Fitting a nanobody to arsenate reductase

How does a binder cover a surface where oily and charged side chains lie side by side? That is the problem posed by this mostly helical site on arsenate reductase (glutaredoxin) from Cytophagia. A phenylalanine, leucines and prolines offer nonpolar surface, while the acids, serines and glutamines around them need either water or a polar partner.

The target sequence: MITIYGIPACNTMKKAFDFLKNQSVSYEFHDYKKKSISPETLSLFLEKLGPATVLNKNGSTYKQLDDDTKKSLENPDSLFEFLQQKTSAIKRPILVDGERILAGFDEEKMHAWLNK

The starting nanobody: EVQLVESGGGLVQPGGSLRLSCAASGFTFSSSIMGWFRQAPGQEREFVAWIGKSGGNTYYSDSAKGRFTISRDNAKNTVYLQMNSLKPEDTGVYFCAKLEINRSTFKLTPSWGQGTQVTVSS

Predicted starting complex, target first:
């Protein structure tokens, strides 16, 4: 079962949903805003993708932080707690199928990932 | 040496309430992420709730959301689980856990208490 994580009101998410629909892929959607994220799932994201990928530095949630707070996020414990509290700062979409994980939307990468 | 001692379990009727406590020692409690897990007979241990260092960041399993509340008192080195509207399916041994994030791999590693029995039965 494929699970796609993210926030539904995002243009990149809409592209990902449309692509999965056009490929007739069955999936479950996990809405960060409605369900937050479990410690186990966030740990998986950070382990498999790394903090540089999982922390969305391009969004307003991160950009609004002062410099001291941004530096504190280099600490794994602080980063983990921040992302669980501020799930809007987590990379989206993220697709998970068992042990397989894909971050972001790129049609060629997603097509290849789906057909593995 | 991490030590976690749970208390407050017992027998309660469906719809009842219990408040579990976990006394912690052997580590810097105020700097640790804490959680509650439970295990029914013949089942694997399952996540119930966790709470961040300051007490403001919490997360609940679907089965606990809306009925259970995790809290902590850093001055007393204690984490709590308030359980309301208890159901027979909530029966099990409840374990307090210190959740450590590996700084290199980001894997979560729990340290467990001994557990306290909760039984919900007519």
């Amino acid at each position: 079962m494929i699970t796609i994580y993210g926030i539904p009101a995002c243009n990149t998410m809409k592209k990902a949903f449309d692509f999965l629909k056009n490929q007739s892929v069955s999936y479950e959607f996990h809405d960060y805003k409605k369900k937050s994220i479990s410690p186990e799932t966030l740990s998986l994201f950070l382990e498999k993708l790394g903090p540089a990928t999982v922390l969305n530095k391009n969004g307003s949630t991160y950009k609004q932080l002062d410099d001291d707070t941004k530096k504190s996020l280099e600490n794994p414990d602080s980063l983990f707690e921040f992302l669980q509290q501020k799930t809007s700062a987590i990379k989206r979409p993220i697709l998970v199928d068992g042990e397989r994980i894909l971050a972001g939307f790129d049609e060629e990468k997603m097509h290849a990932w789906l057909n593995k | 040496e991490v030590q976690l001692v749970e208390s407050g379990g017992g027998l309660v009727q469906p719809g009842g309430s219990l408040r579990l406590s976990c006394a912690a020692s052997g580590f810097t409690f105020s700097s640790s992420i804490m959680g509650w897990f439970r295990q029914a007979p013949g089942q694997e241990r399952e996540f119930v709730a966790w709470i961040g260092k300051s007490g403001g960041n919490t997360y609940y399993s679907d089965s606990a959301k809306g009925r259970f509340t995790i809290s902590r008192d850093n001055a007393k080195n204690t984490v709590y689980l308030q359980m309301n509207s208890l159901k027979p399916e909530d029966t099990g041994v409840y374990f307090c856990a210190k959740l450590e994030i590996n700084r290199s791999t980001f894997k979560l590693t729990p340290s467990w208490g001994q557990g306290t029995q909760v039984t919900v039965s007519s």

Every structure and binding outcome here is predicted, and none is measured. Residues are numbered sequentially along each chain, without an antibody numbering scheme.

The starting design engages mainly through two loops, CDR2 and CDR3. In CDR2, Trp50 rests on the target's Pro39, Phe80 and Gln84, while Lys53, Asn57 and Tyr59 add further contacts. CDR3 contributes Ile101, Arg103, Phe106, Lys107 and Leu108. Each variant is built from and compared with the best design so far, called the reference, which at first is the starting nanobody.

Swapping isoleucine 101 to arginine in CDR3 is predicted to destabilize the complex severely. Ile101 lies against the target's Phe80, and with arginine the calculation finds no reliable binding arrangement. A long, charged side chain may be hard to accommodate where a compact hydrocarbon meets that ring.

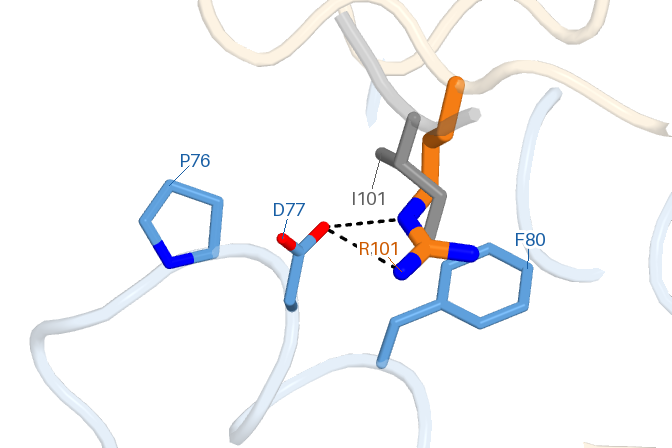
Isoleucine 101 to arginine, with the old side chain gray, the new one orange, and target Pro76, Asp77 and Phe80 blue. Only one of the repeated predictions is pictured each time, with dashes for its possible hydrogen bonds; the discussion ignores those that don't recur across predictions.

With leucine 108 to aspartate, also in CDR3, predicted affinity falls steeply. The leucine touches target Pro39, Ser43 and Phe80, and its backbone hydrogen bonds to Ser43. The variant cannot be placed with confidence, plausibly because a carboxylate would give up water there without gaining a countercharge.

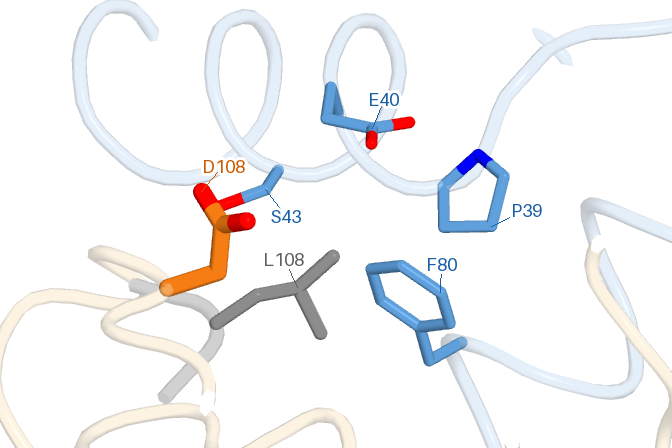
Leucine 108 to aspartate, beside target Pro39, Glu40, Ser43 and Phe80.

Leucine 108 to valine is strongly disfavored by the calculation. No dependable pose emerges, although the side chain remains nonpolar. Valine is shorter and branches next to the backbone, so it may fit poorly against the target's Pro39 and Phe80.

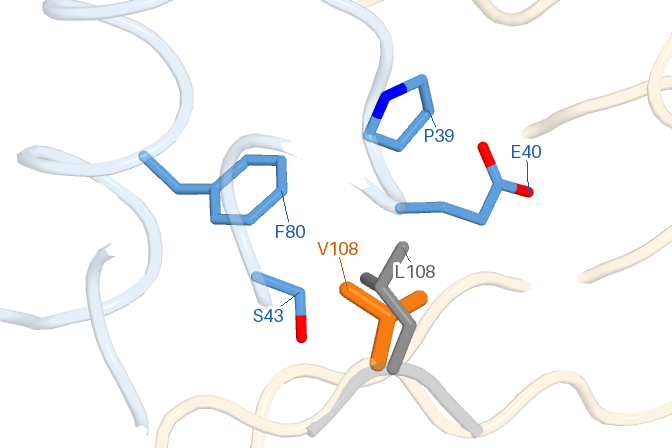
Leucine 108 to valine, with target Pro39, Ser43 and Phe80.

Pairing threonine 105 to glutamate with phenylalanine 106 to leucine sharply lowers predicted affinity. In the reference, Thr105 only grazes target Glu47, while Phe106 sits against Leu46, Pro51 and Pro76. The new pose is uncertain. Repulsion between acids and loss of the ring could each contribute.

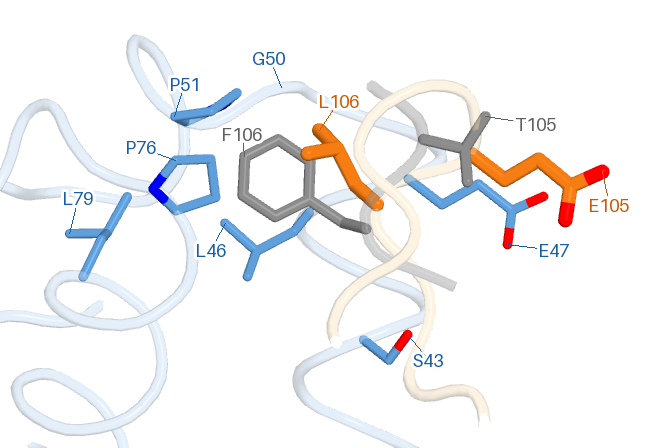
Threonine 105 to glutamate and phenylalanine 106 to leucine, near target Leu46, Glu47, Pro51 and Pro76.

Tyrosine 59 to histidine in CDR2, together with threonine 105 to lysine in CDR3, is predicted to destabilize the complex greatly. Tyr59 lies along the target from Ser36 to Pro39, a stretch that a smaller, more polar ring may cover less well. With two swaps and no trustworthy pose, the cause stays open.

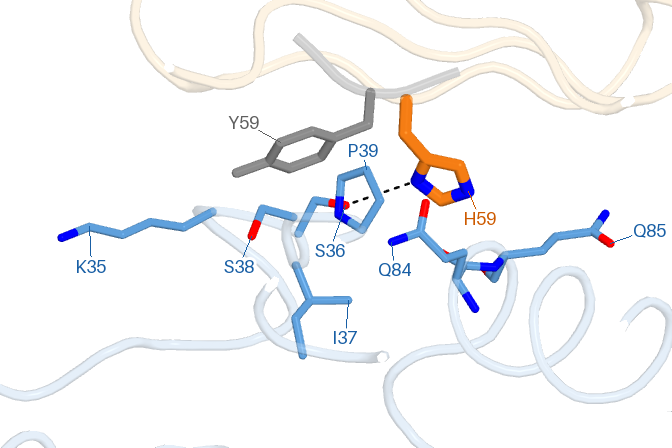
Tyrosine 59 to histidine, along target Ser36, Ile37, Ser38 and Pro39.

Changing isoleucine 101 to lysine makes predicted affinity fall. The lysine still touches target Phe80 and adds a salt bridge to Asp77, but backbone hydrogen bonds disappear from binder Lys53 to target Glu81 and from binder Leu108 to target Ser43. The new charge pair apparently fails to repay the disturbance elsewhere.

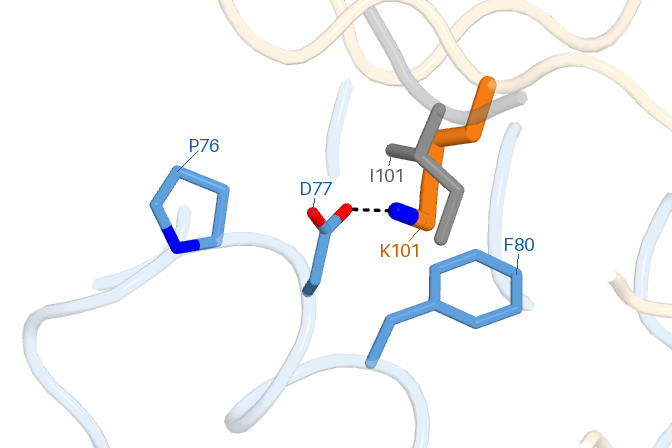
Isoleucine 101 to lysine, beside target Pro76, Asp77 and Phe80.

A variant combining phenylalanine 106 to leucine and leucine 108 to serine is disfavored by the calculation. Leu106 keeps target Leu46 and Pro51 but trades Pro76 for Glu47. Ser108 adds a hydrogen bond to target Ser43 while giving up Pro39 and Phe80, and binder Trp50 gains one to target Glu40. These polar links seem not to replace the lost packing. The contacts do not explain why this pair fares better than valine alone at 108.

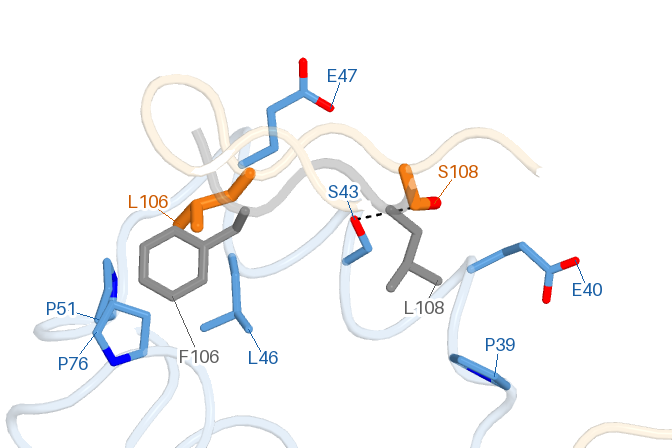
Phenylalanine 106 to leucine and leucine 108 to serine, among target Pro39, Ser43, Leu46 and Pro51.

Arginine 103 to histidine plus phenylalanine 106 to valine brings a large drop in predicted affinity. Arg103 leans on target Pro76 and forms a salt bridge with Asp77, which a shorter, mostly neutral histidine is unlikely to reproduce. Valine also offers less surface than phenylalanine. The variant has no settled pose to separate these effects.

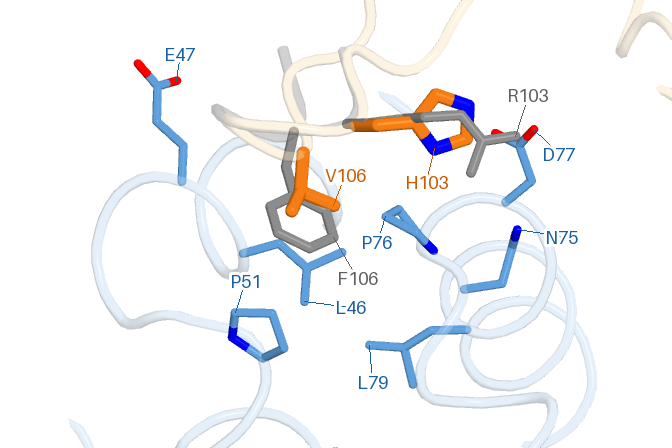
Arginine 103 to histidine and phenylalanine 106 to valine, with target Leu46, Pro51, Pro76 and Asp77.

Tyrosine 59 to phenylalanine with leucine 108 to isoleucine leaves predicted affinity about level, and the reference stands. Both new side chains keep the packing partners of the old, suggesting that Tyr59 works mainly through its ring. The backbone hydrogen bond from 108 to target Ser43 and the salt bridge from binder Arg103 to target Asp77 are lost without evident net cost.

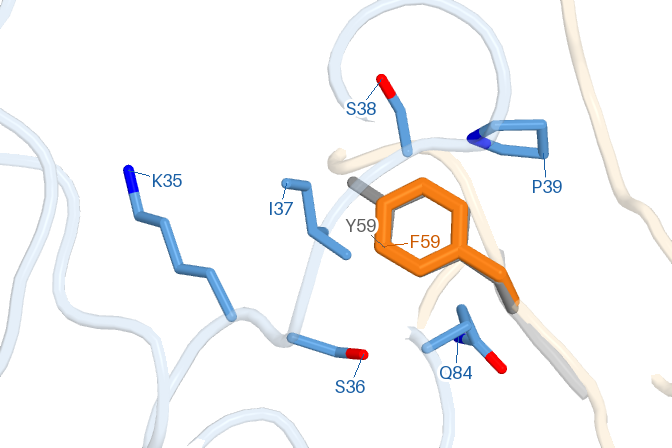
Tyrosine 59 to phenylalanine, along target Ser36 through Pro39.

For phenylalanine 106 to lysine, the calculation shows essentially no change, and the swap is not kept. The nanobody adopts a different pose, however. Residue 106 leaves target Leu46, Pro51 and Pro76 to touch Pro39 and make a backbone hydrogen bond to Gln84. The tie therefore says little about whether lysine suits the original patch.

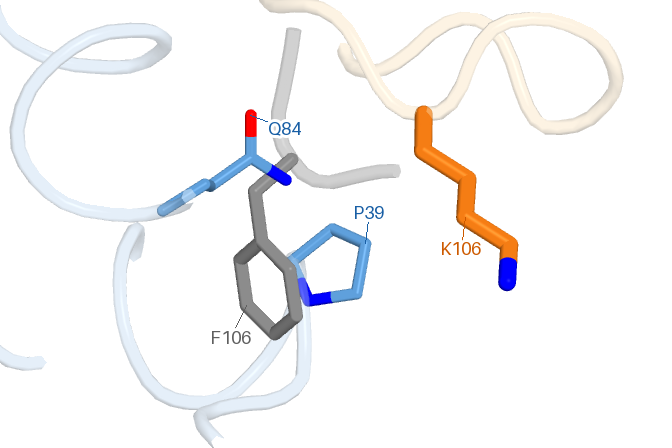
Phenylalanine 106 to lysine near target Pro39 and Gln84, with the old binder laid onto the new pose.

Tryptophan 50 to aspartate, alongside phenylalanine 106 to leucine, is heavily disfavored by the calculation. No convincing complex is modelled. Replacing the broad indole over target Pro39, Phe80 and Gln84 with a small acid is a likely cost, though the swap at 106 may share the blame.

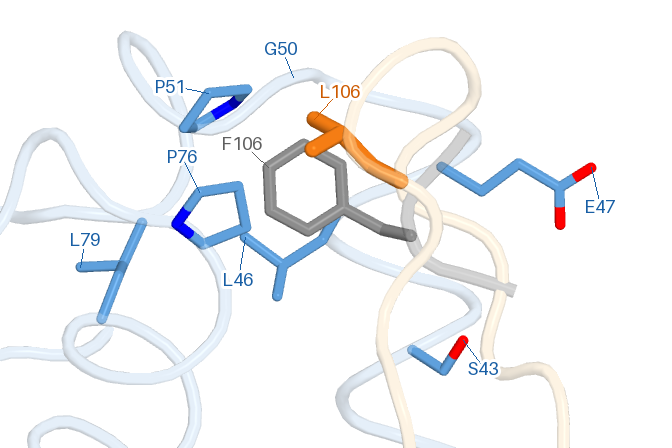
Phenylalanine 106 to leucine, beside target Leu46, Pro51 and Pro76.

In CDR2, lysine 53 to arginine and serine 54 to isoleucine together leave predicted stability much the same, so the reference is unchanged. Arg53 keeps the backbone hydrogen bond to target Glu81 and adds a salt bridge there, a hydrogen bond to Ser78 and contact with Asp77. Ser54 only brushes Glu81, and Ile54 finds no lasting partner. Extra contacts do not guarantee a better prediction.

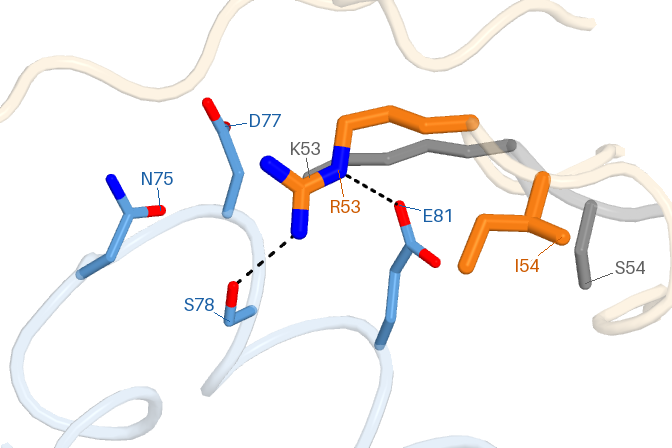
Lysine 53 to arginine and serine 54 to isoleucine, near target Asp77, Ser78 and Glu81.

When serine 54 to glycine accompanies asparagine 57 to arginine, predicted affinity falls. Asn57 hydrogen bonds to the backbone of target Glu81, whereas Arg57 reaches Ser36 and the backbone of Gln84 and Gln85. Gly54 makes no steady contact. Binder Phe106 gains target Leu79, but Lys53 loses its bond to Glu81 and Tyr59 slips off Ser36 and Ile37, suggesting that CDR2 is less well seated.

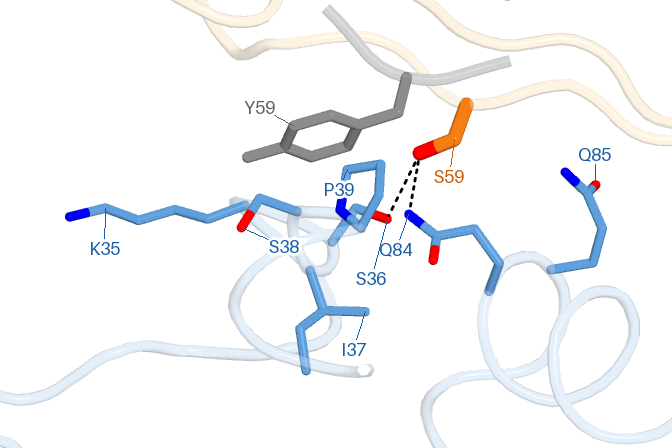
Tyrosine 59 to serine, along target Ser36 through Pro39.



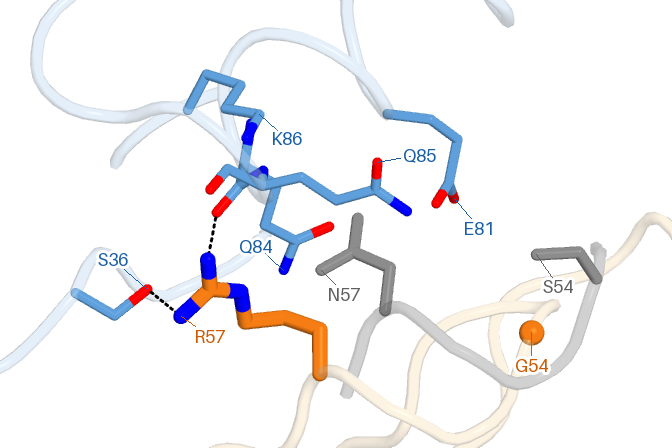
Serine 54 to glycine and asparagine 57 to arginine, with target Ser36, Glu81, Gln84 and Gln85.

Lysine 53 to arginine with isoleucine 101 to leucine is predicted to stabilize the complex, and this variant becomes the reference. In place of the lysine's backbone hydrogen bond, Arg53 forms salt bridges with target Asp77 and Glu81, while Leu101 stays on Phe80. Arginine's broad charged group suits neighboring acids, but it brings no net gain when paired with Ile54, so neither swap can take sole credit.

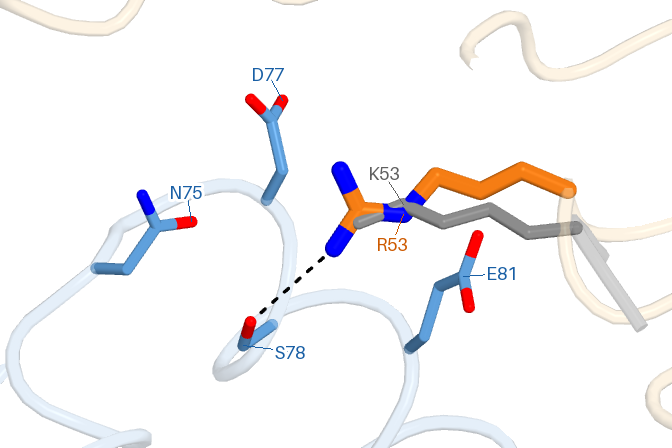
Lysine 53 to arginine, beside target Asp77, Ser78 and Glu81.

Phenylalanine 106 to proline sends predicted affinity far below the new reference. Proline removes both the aromatic ring and the backbone NH, and it constrains the loop. That could disrupt the packing on target Leu46, Pro51 and Pro76 as well as the hydrogen bond to Ser43, though the pose is too uncertain to tell.

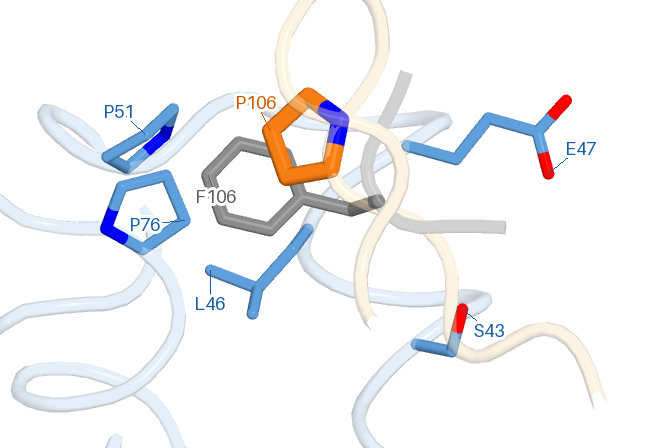
Phenylalanine 106 to proline, with target Ser43, Leu46, Pro51 and Pro76.

Phenylalanine 106 to tyrosine plus lysine 107 to glycine is favored by the calculation, and both swaps carry forward. Tyr106 preserves the phenylalanine's contacts. Gly107 gives up the packing and salt bridge that Lys107 has with target Glu47 in the reference, while binder Leu99 gains contact with target Pro39. Glycine's flexibility may help the loop settle, but the two swaps are not tested separately.

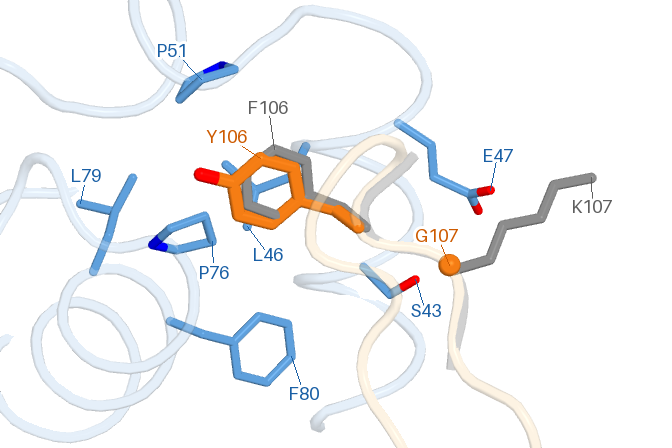
Phenylalanine 106 to tyrosine and lysine 107 to glycine, among target Ser43, Leu46, Glu47, Pro51 and Pro76.

Arginine 103 to isoleucine with tyrosine 106 to lysine is predicted to destabilize the complex drastically. The pair removes the charge that meets target Asp77 and the ring that covers Leu46, Pro51 and Pro76. No reliable pose remains, and either loss could matter.

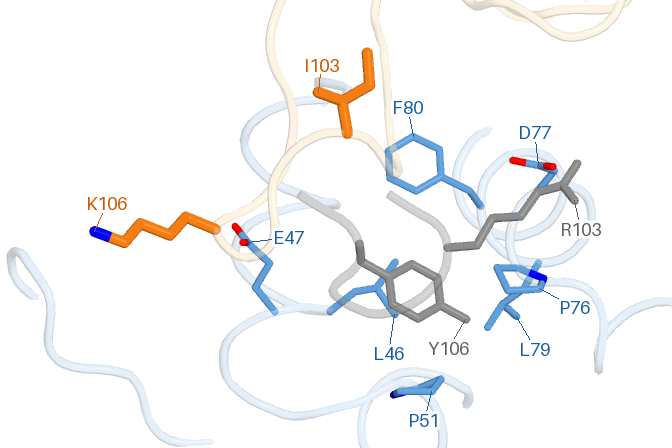
Arginine 103 to isoleucine and tyrosine 106 to lysine, laid onto the earlier pose near target Leu46, Pro76 and Asp77.

With isoleucine 33 to methionine in CDR1, predicted affinity rises, and the swap joins the reference. Ile33 touches target Pro39 and Phe80, while Met33 keeps only Phe80. Binder Trp50 trades its contacts with target Glu40 for Gln84, and Tyr59 picks up target Pro39. Target Glu81 gains a hydrogen bond from the Arg53 backbone and loses one from Ser54. The flexible, unbranched methionine may let its neighbors fit better.

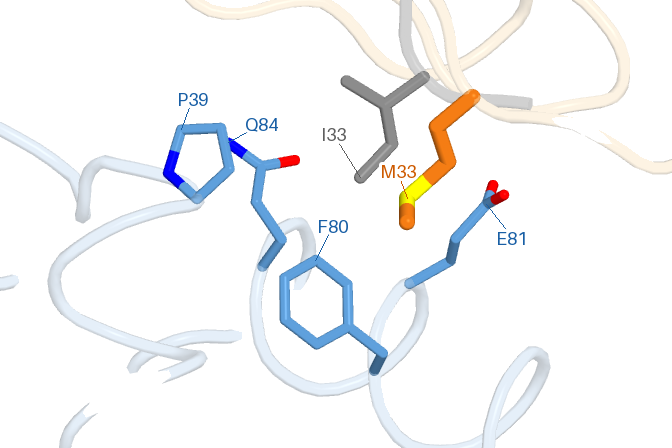
Isoleucine 33 to methionine, beside target Pro39, Phe80, Glu81 and Gln84.

That variant is the best overall, carrying Met33, Arg53, Leu101, Tyr106 and Gly107, with predicted affinity far above the start.

Its sequence: EVQLVESGGGLVQPGGSLRLSCAASGFTFSSSMMGWFRQAPGQEREFVAWIGRSGGNTYYSDSAKGRFTISRDNAKNTVYLQMNSLKPEDTGVYFCAKLELNRSTYGLTPSWGQGTQVTVSS

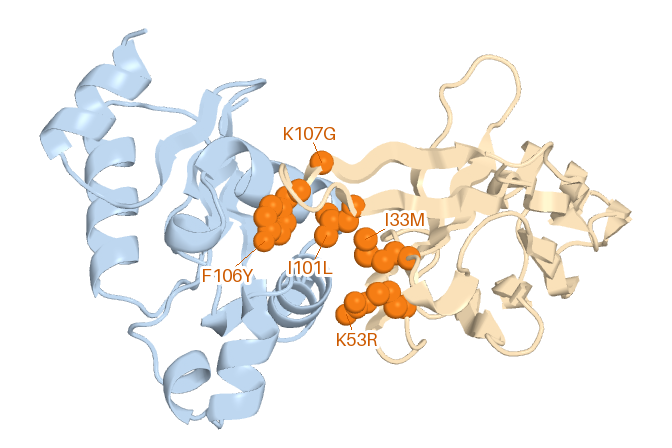
The final complex, with the target pale blue, the binder pale orange and side chains that differ from the start as orange spheres.

The predictions favor a binder that covers the target's Pro39 and Phe80 with nonpolar side chains: tryptophan at 50, methionine at 33, and leucine or isoleucine at 101 and 108. They also favor an aromatic ring at 59 along target Ser36 to Pro39 and, in this pose, another at 106 against Leu46, Pro51 and Pro76, with tyrosine followed by glycine the preferred pairing. For the polar contacts, arginines at 53 and 103 meet the target's Glu81 and Asp77, Asn57 bonds to the Glu81 backbone, and the CDR3 backbone engages Ser43.

The calculations argue against positive charge at 101, aspartate or valine at 108, proline at 106, and combinations that shrink the rings at 50, 59 or 106. On this surface, a new salt bridge or hydrogen bond is not expected to help if it unsettles the contacts already in place.